Scientist: The starting design is a 90-residue minibinder: SEEEREREKEIEYIRSALASEREELEEVLRLKREGSPEAEEAFRGLLEDMDFNRRLIDIPMRVASPEQRRRVRELREEADRLRRELLASQ

Its target is a bacterial ribosomal subunit interface protein: MNIIVSTDHNIEGSAELNTYIESSLSENFERFKGALTRIEVHISDKNGKKAGGSDKHCLLEARVANHQPIVVSHDAETVYKAIDTASDKLLRALDNMAGKMTNHTSPKDLYVEEPSELDEDDI

Folding the sequences together gives this model.
């Protein structure tokens, strides 16, 4: 499973942060490694330099074999909390996908066959 | 729906990020006029954030209404305009 981390200028990148993300996601999603090919992690600070509020935004894009990507996000007071909570959202989404395959629901209800051209009706 | 709320939340996050880019652009321009040694670092940091935020705008979301798609397009156009203004400041 490939893990790609992207941060904005307001997030202090570090080897410690990158190690945390890679270790945490590898452990949390180990049981899905047969289906997950890639997780992209996008971290930003929506308040930037403003005092009194430090809302870290974490967006995860998970690429699942033969399935549309799964996207979740979460805002938190710290980068670590934003990552952990977004990871929990992604785990729930993956469990729901797998659970529907075993609980009488067709996996196609979670699988979005993308004809992206159909989503251009506004143009 | 929960998916529609998640998309709305991301749209509002991006709108707030672009408002911050506008404020930072004004600061970069001020630093350049003052000849501050910090101007080059501020320029590079803002450009990096603009490129980061542009990527977030382009990430596909599972549900987007026609209205949400129009707002995303408007945000993309604004992001492009701000970036052009920054680059023109060189």

How does it sit?

Colleague: Its first two helices lie against the target's strands and neighbouring loops, with binder Phe52 packing on target Ser6, Thr7, Asp8, His42, Ile43 and Ser44. Every structure and outcome here is computed, and none is verified by measurement.

Scientist: Binder Leu56 packs on target His42, while Arg70 has no steady contact. Would tyrosine in place of Leu56, with asparagine in place of Arg70, hurt binding?

Colleague: Yes, it's predicted to hurt badly, and no reliable pose emerges. Tyrosine may be too bulky beside target His42.

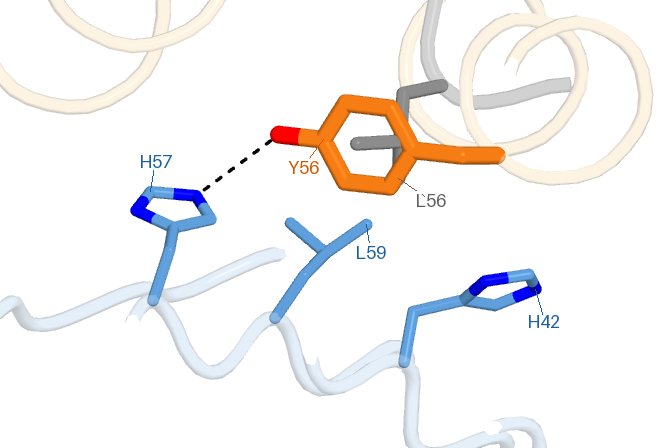
Tyrosine in place of Leu56 near target His42, His57 and Leu59, with the old side chain gray, the new orange and target residues blue. The close-ups each come from a single predicted structure, whose polar contacts are dashed; the description keeps to bonds found in a majority of the models.

Scientist: Binder Lys9 sits near the like-charged target Lys89, and Tyr13 hydrogen-bonds to target Ser44. Does arginine in place of Lys9, with asparagine for Tyr13 and proline for Phe52, strengthen binding?

Colleague: No, predicted binding gets far weaker, with no convincing placement. Proline removes a broadly packed ring and could break the helix, though the other mutations may contribute.

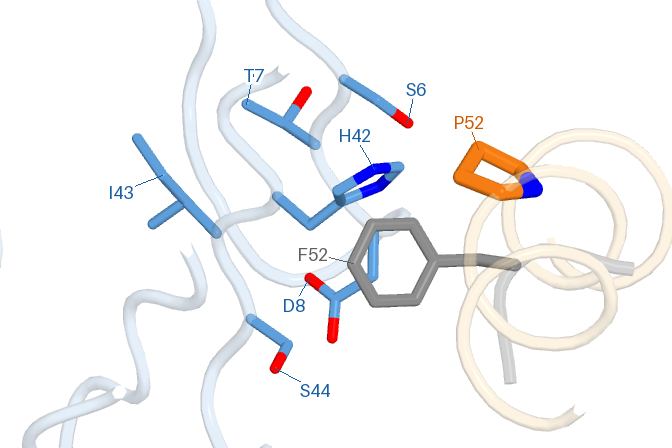
Proline in place of Phe52, overlaid on the earlier pose, near target Ser6, Asp8 and His42.

Scientist: Binder Asp49 packs on target His9 and hydrogen-bonds to its backbone, close to the like-charged Asp8. Briefly: tyrosine there and in place of Pro66, plus asparagine for Arg69, and binding?

Colleague: Greatly impairs it in the model, leaving the pose uncertain. Only Asp49 had steady contacts, so I suspect tyrosine fits that loop poorly.

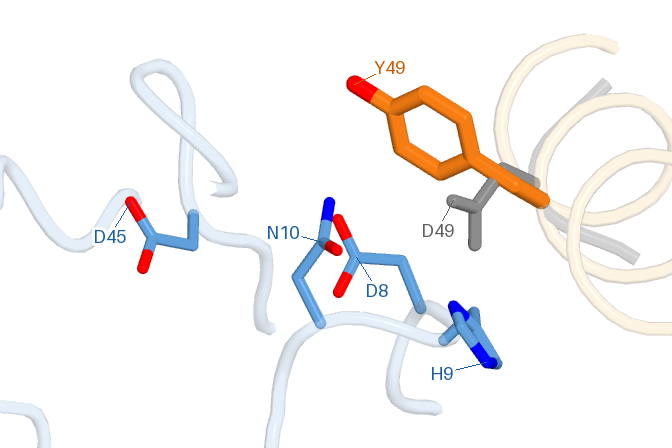
Tyrosine in place of Asp49, overlaid on the earlier pose, near target Asp8, His9 and Asn10.

Scientist: Binder Gly45 grazes target His9. What does threonine there, with histidine in place of Phe52, do to affinity?

Colleague: Reduces it, by prediction, and the pose shifts. Thr45 packs on target His9, while His52 hydrogen-bonds to target Ser6, Ser44 and the Ile43 backbone. Those bonds may not repay the lost hydrophobic packing.

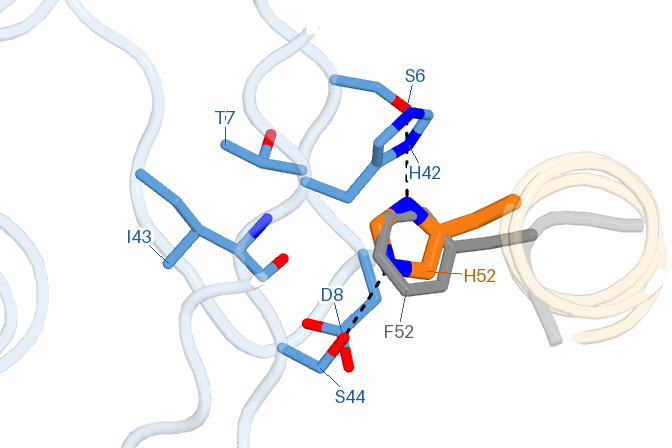
Histidine in place of Phe52 near target Ser6, His42, Ile43 and Ser44.

Scientist: Binder Ser20 brushes target Lys46, and Glu48 holds nothing steadily. Would arginine in place of Ser20 and histidine in place of Glu48 hurt?

Colleague: No, they should help a lot, making this the best design so far. In a shifted pose, Arg20 packs on target Lys46 and hydrogen-bonds to its backbone. His48 bonds to the target's Thr7 backbone and packs on Asp8 and His9. Either could explain the gain.

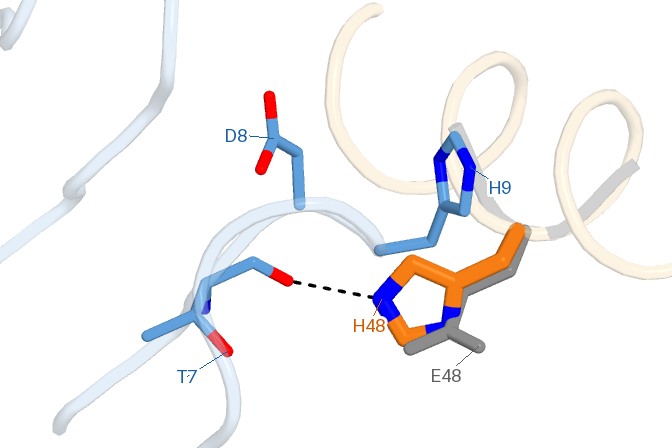
Histidine in place of Glu48 near target Thr7, Asp8 and His9.

Scientist: Keeping those, binder Glu10 hydrogen-bonds to target His57 and packs on Leu59. Does alanine in its place, with histidine for Lys9 and proline for Leu56, strengthen binding?

Colleague: No, modelled binding gets weaker and the binder moves. Its His9 bonds to target Ser73, but Ala10 only skims the surface and Pro56 loses target His42. The lost packing probably outweighs the new bond.

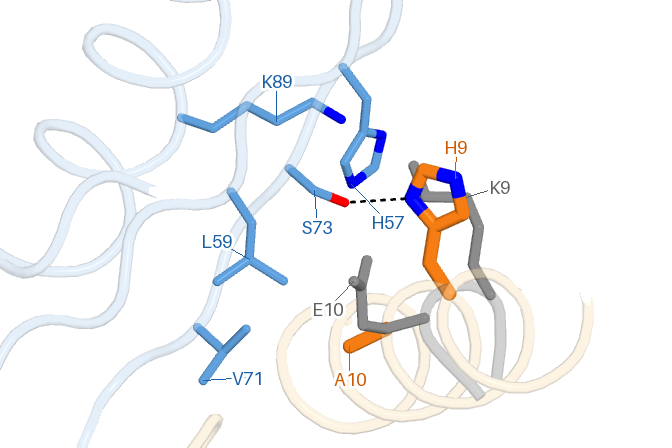
Alanine in place of Glu10 and histidine in place of Lys9, near target His57, Leu59, Ser73 and Lys89.

Scientist: Briefly: lysine in place of Glu10, glutamate for Asp49 on target His9, and glutamine for the noncontacting Arg73?

Colleague: They're predicted to impair binding severely, with no dependable pose. Either the charge reversal or the longer acid beside target Asp8 might be responsible.

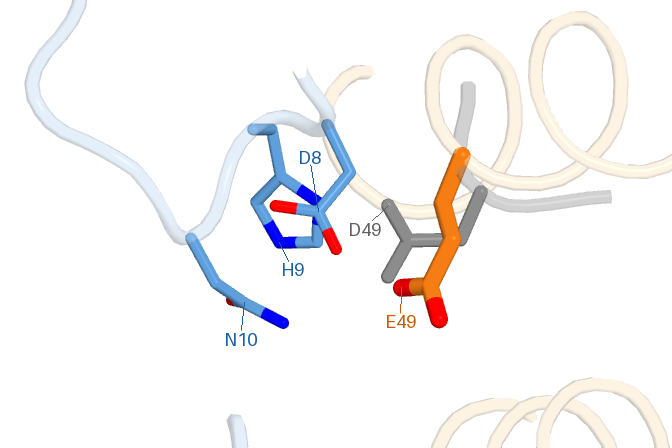
Glutamate in place of Asp49 near target Asp8, His9 and Asn10.

Scientist: Binder Glu6 forms a salt bridge with target Lys89. What does tyrosine there, with histidine in place of Phe52, do to affinity?

Colleague: Reduces it sharply in the prediction. The bridge goes, the pose shifts, and Arg20 stops packing on target Lys46. His52 makes the same hydrogen bonds as before, again apparently a poor trade.

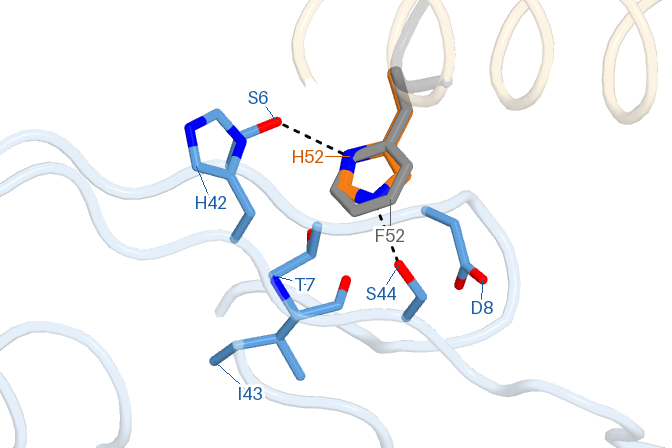
Histidine in place of Phe52 near target Ser6, His42 and Ser44.

Scientist: Binder Tyr13 and Arg20 both pack on target Lys46. Would leucine in place of Tyr13 and glutamine in place of Arg20 hurt?

Colleague: Yes, they're expected to hurt. Leu13 still packs on target Lys46 and His57 but has no hydroxyl for Ser44, and Gln20 loses contact. The binder shifts and gives up its bridge to target Lys89, so these side chains may help position the first helix.

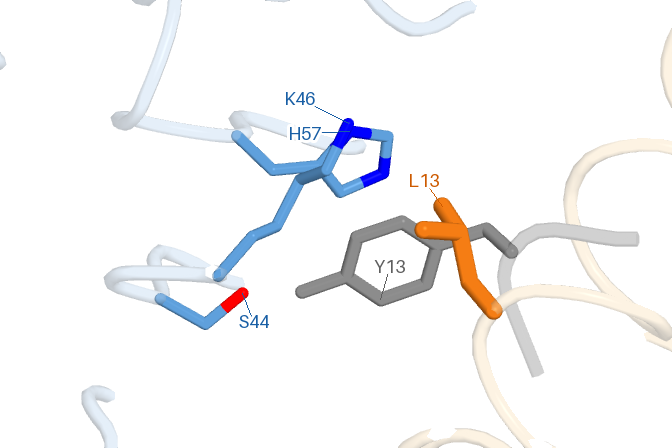
Leucine in place of Tyr13 near target Ser44, Lys46 and His57.

Scientist: Binder Val63 just reaches target Gln68 and Pro69. Does leucine in place of both Val63 and Asp49 strengthen binding?

Colleague: No, computed binding gets far weaker, without a trustworthy pose. Leucine's side chain cannot hydrogen-bond to target His9, which may matter.

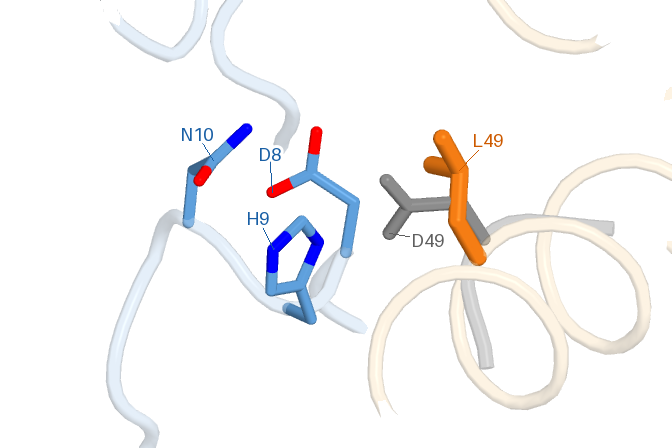
Leucine in place of Asp49, overlaid on the earlier pose, near target Asp8, His9 and Asn10.

Scientist: Briefly: isoleucine in place of Leu56 on target His42, and leucine for the noncontacting Val72?

Colleague: They improve predicted binding, giving the best design so far. Ile56 packs on target Leu59 as well as His42, plausibly a snugger fit, while Leu72 stays off the interface. As the pose shifts, Arg7 bonds to the target's Val71 backbone, though Glu10 and Arg20 lose some packing.

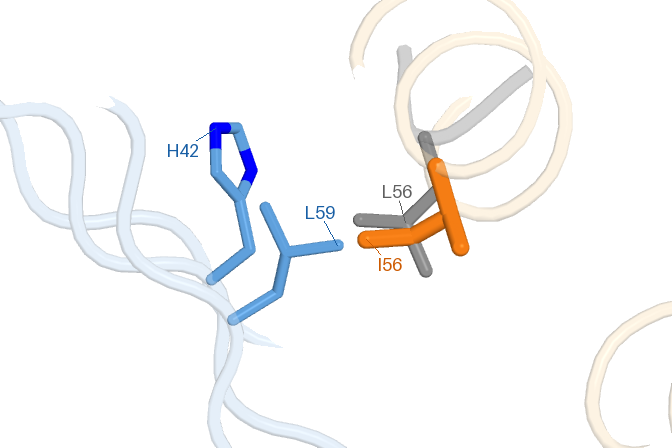
Isoleucine in place of Leu56 near target His42 and Leu59.

Scientist: From there, what do glutamine in place of the noncontacting Glu3, phenylalanine for Asp49 and valine for Ile56 do to affinity?

Colleague: Reduce it, the model says. Gln3 grazes target Val71, and Val56 keeps isoleucine's partners. Phe49 packs on target Asp8 and His9 but loses aspartate's hydrogen bonds, a likely cost.

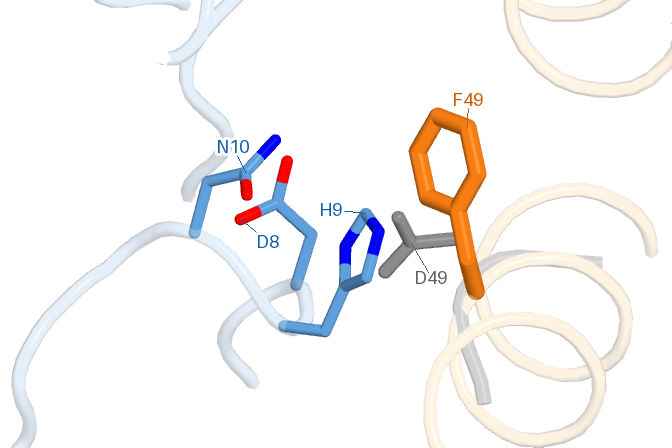
Phenylalanine in place of Asp49 near target Asp8, His9 and Asn10.

Scientist: Binder Glu10 now hydrogen-bonds to target Ser73, while Arg5 and Ser16 make no steady contact. Would glutamine in place of Glu10, alanine for Arg5 and glycine for Ser16 hurt?

Colleague: No, they should help, and this becomes the best design so far. Gln10 keeps that bond and packs on target Leu59, and Glu6 gains a bond to the target's Ser73 backbone. A neutral amide may suit this partly hydrophobic patch, though Ala5 and Gly16 could help indirectly.

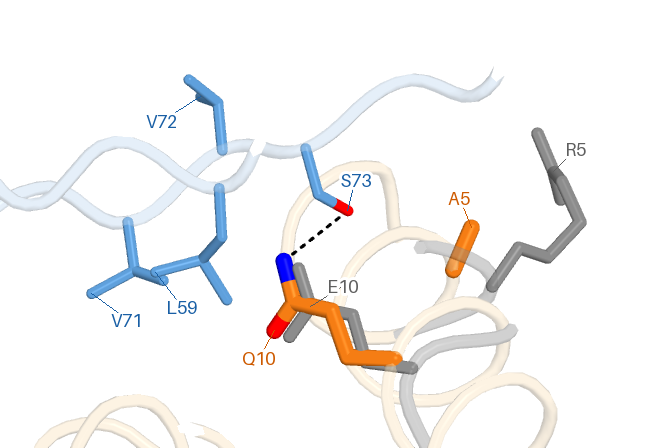
Glutamine in place of Glu10 and alanine in place of Arg5, with target Leu59, Val71 and Ser73.

Scientist: In that design, binder Val63 packs on target Pro69 and Val71, and Glu23 is free. Does histidine in place of Gln10, with aspartate for Glu23 and arginine for Val63, strengthen binding?

Colleague: No, predicted binding gets much weaker. His10 loses target Ser73, Arg63 finds no steady partner, and Ile56 and Ile59 each lose some packing. Contacts gained elsewhere apparently cannot compensate.

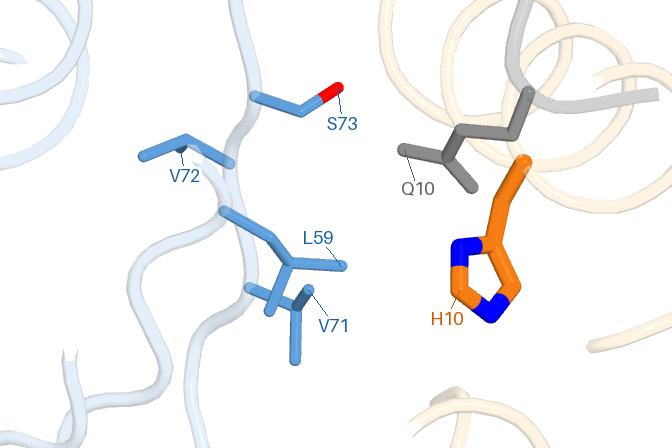
Histidine in place of Gln10 near target Leu59, Val71 and Ser73.

Scientist: Briefly: glutamate in place of His48 and asparagine in place of Asp49, both on the target's Asp8–His9 loop?

Colleague: No real predicted effect, so neither is kept. Glu48 bonds to target His9 instead of Thr7. Asn49 retains the bond to the target's His9 backbone, suggesting that aspartate's size and polarity matter more than its charge.

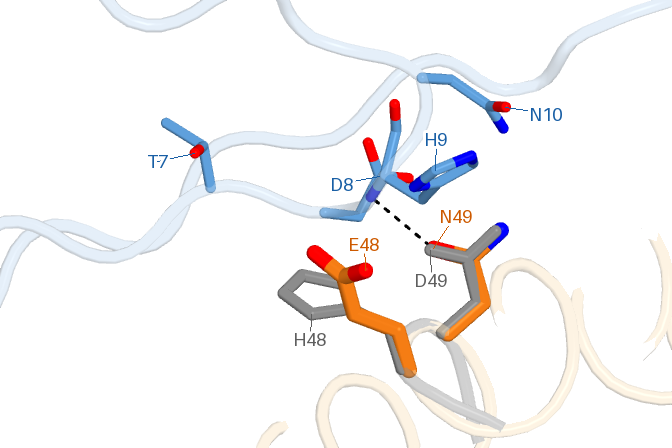
Asparagine in place of Asp49 and glutamate in place of His48, near target Thr7, Asp8 and His9.

Scientist: Binder Arg55 hydrogen-bonds to target Ser6. What does serine there, with leucine in place of His48 and methionine for Ile56, do to affinity?

Colleague: Leaves it about the same in the model, so these aren't kept either. Met56 still packs on target His42 and Leu59. Ser55 loses contact and Leu48 only brushes target His9, so the old contacts there seem dispensable.

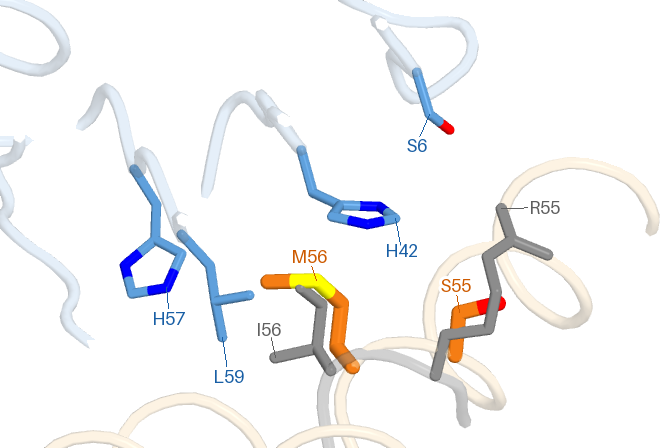
Methionine in place of Ile56 and serine in place of Arg55, near target Ser6, His42 and Leu59.

Scientist: Would leucine in place of Asp49, histidine for Arg55 and alanine for Val63 hurt?

Colleague: Yes, they're predicted to hurt greatly, and no credible pose remains. Leu49 is again a suspect, but both designs containing it also change Val63.

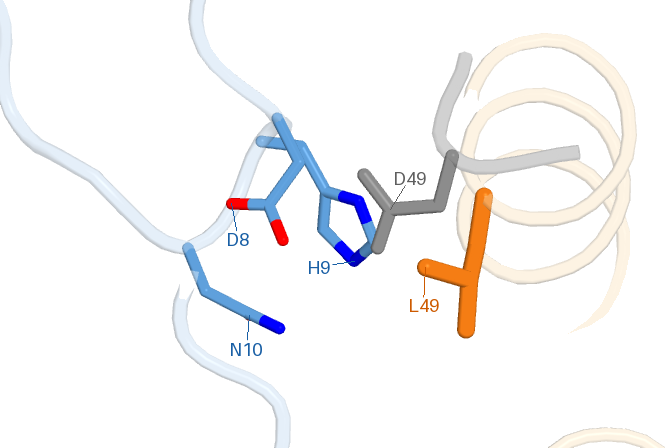
Leucine in place of Asp49, overlaid with target Asp8, His9 and Asn10.

Scientist: Which design is best overall?

Colleague: The one that adds Ala5, Gln10 and Gly16 to Arg20, His48, Ile56 and Leu72. Its modelled interface is confident, and it's predicted to bind far better than the start: SEEEAEREKQIEYIRGALAREREELEEVLRLKREGSPEAEEAFRGLLHDMDFNRRIIDIPMRVASPEQRRRLRELREEADRLRRELLASQ

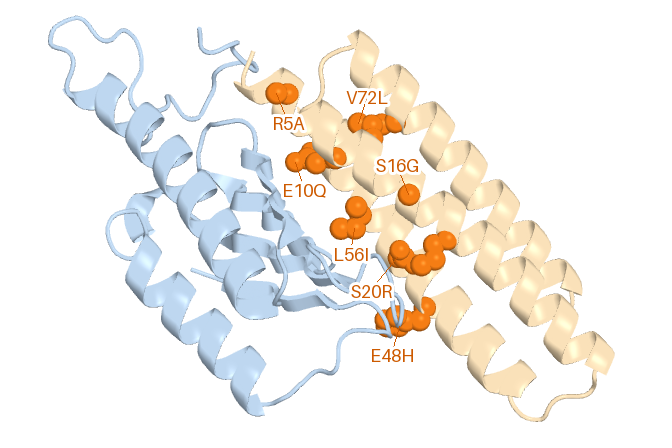
The final complex, with the target pale blue, the binder pale orange and side chains that differ from the start as orange spheres.

Scientist: What does this target want from a binder?

Colleague: Since the mutations come in groups, individual preferences are inferences. On the second helix, the predictions favor phenylalanine at 52, aspartate or asparagine at 49 against target His9, and isoleucine or methionine at 56 over target His42 and Leu59. Binder Ile59 and Val63 extend that hydrophobic packing to target Val71, while 48 and 55 look more tolerant.

On the first helix, they favor Glu6 paired with target Lys89, Gln10 bonding to target Ser73, Tyr13 bonding to target Ser44, and Arg20 against target Lys46. They argue against proline in the contacting helices, histidine at 52, tyrosine at 56, and longer or hydrophobic side chains at 49.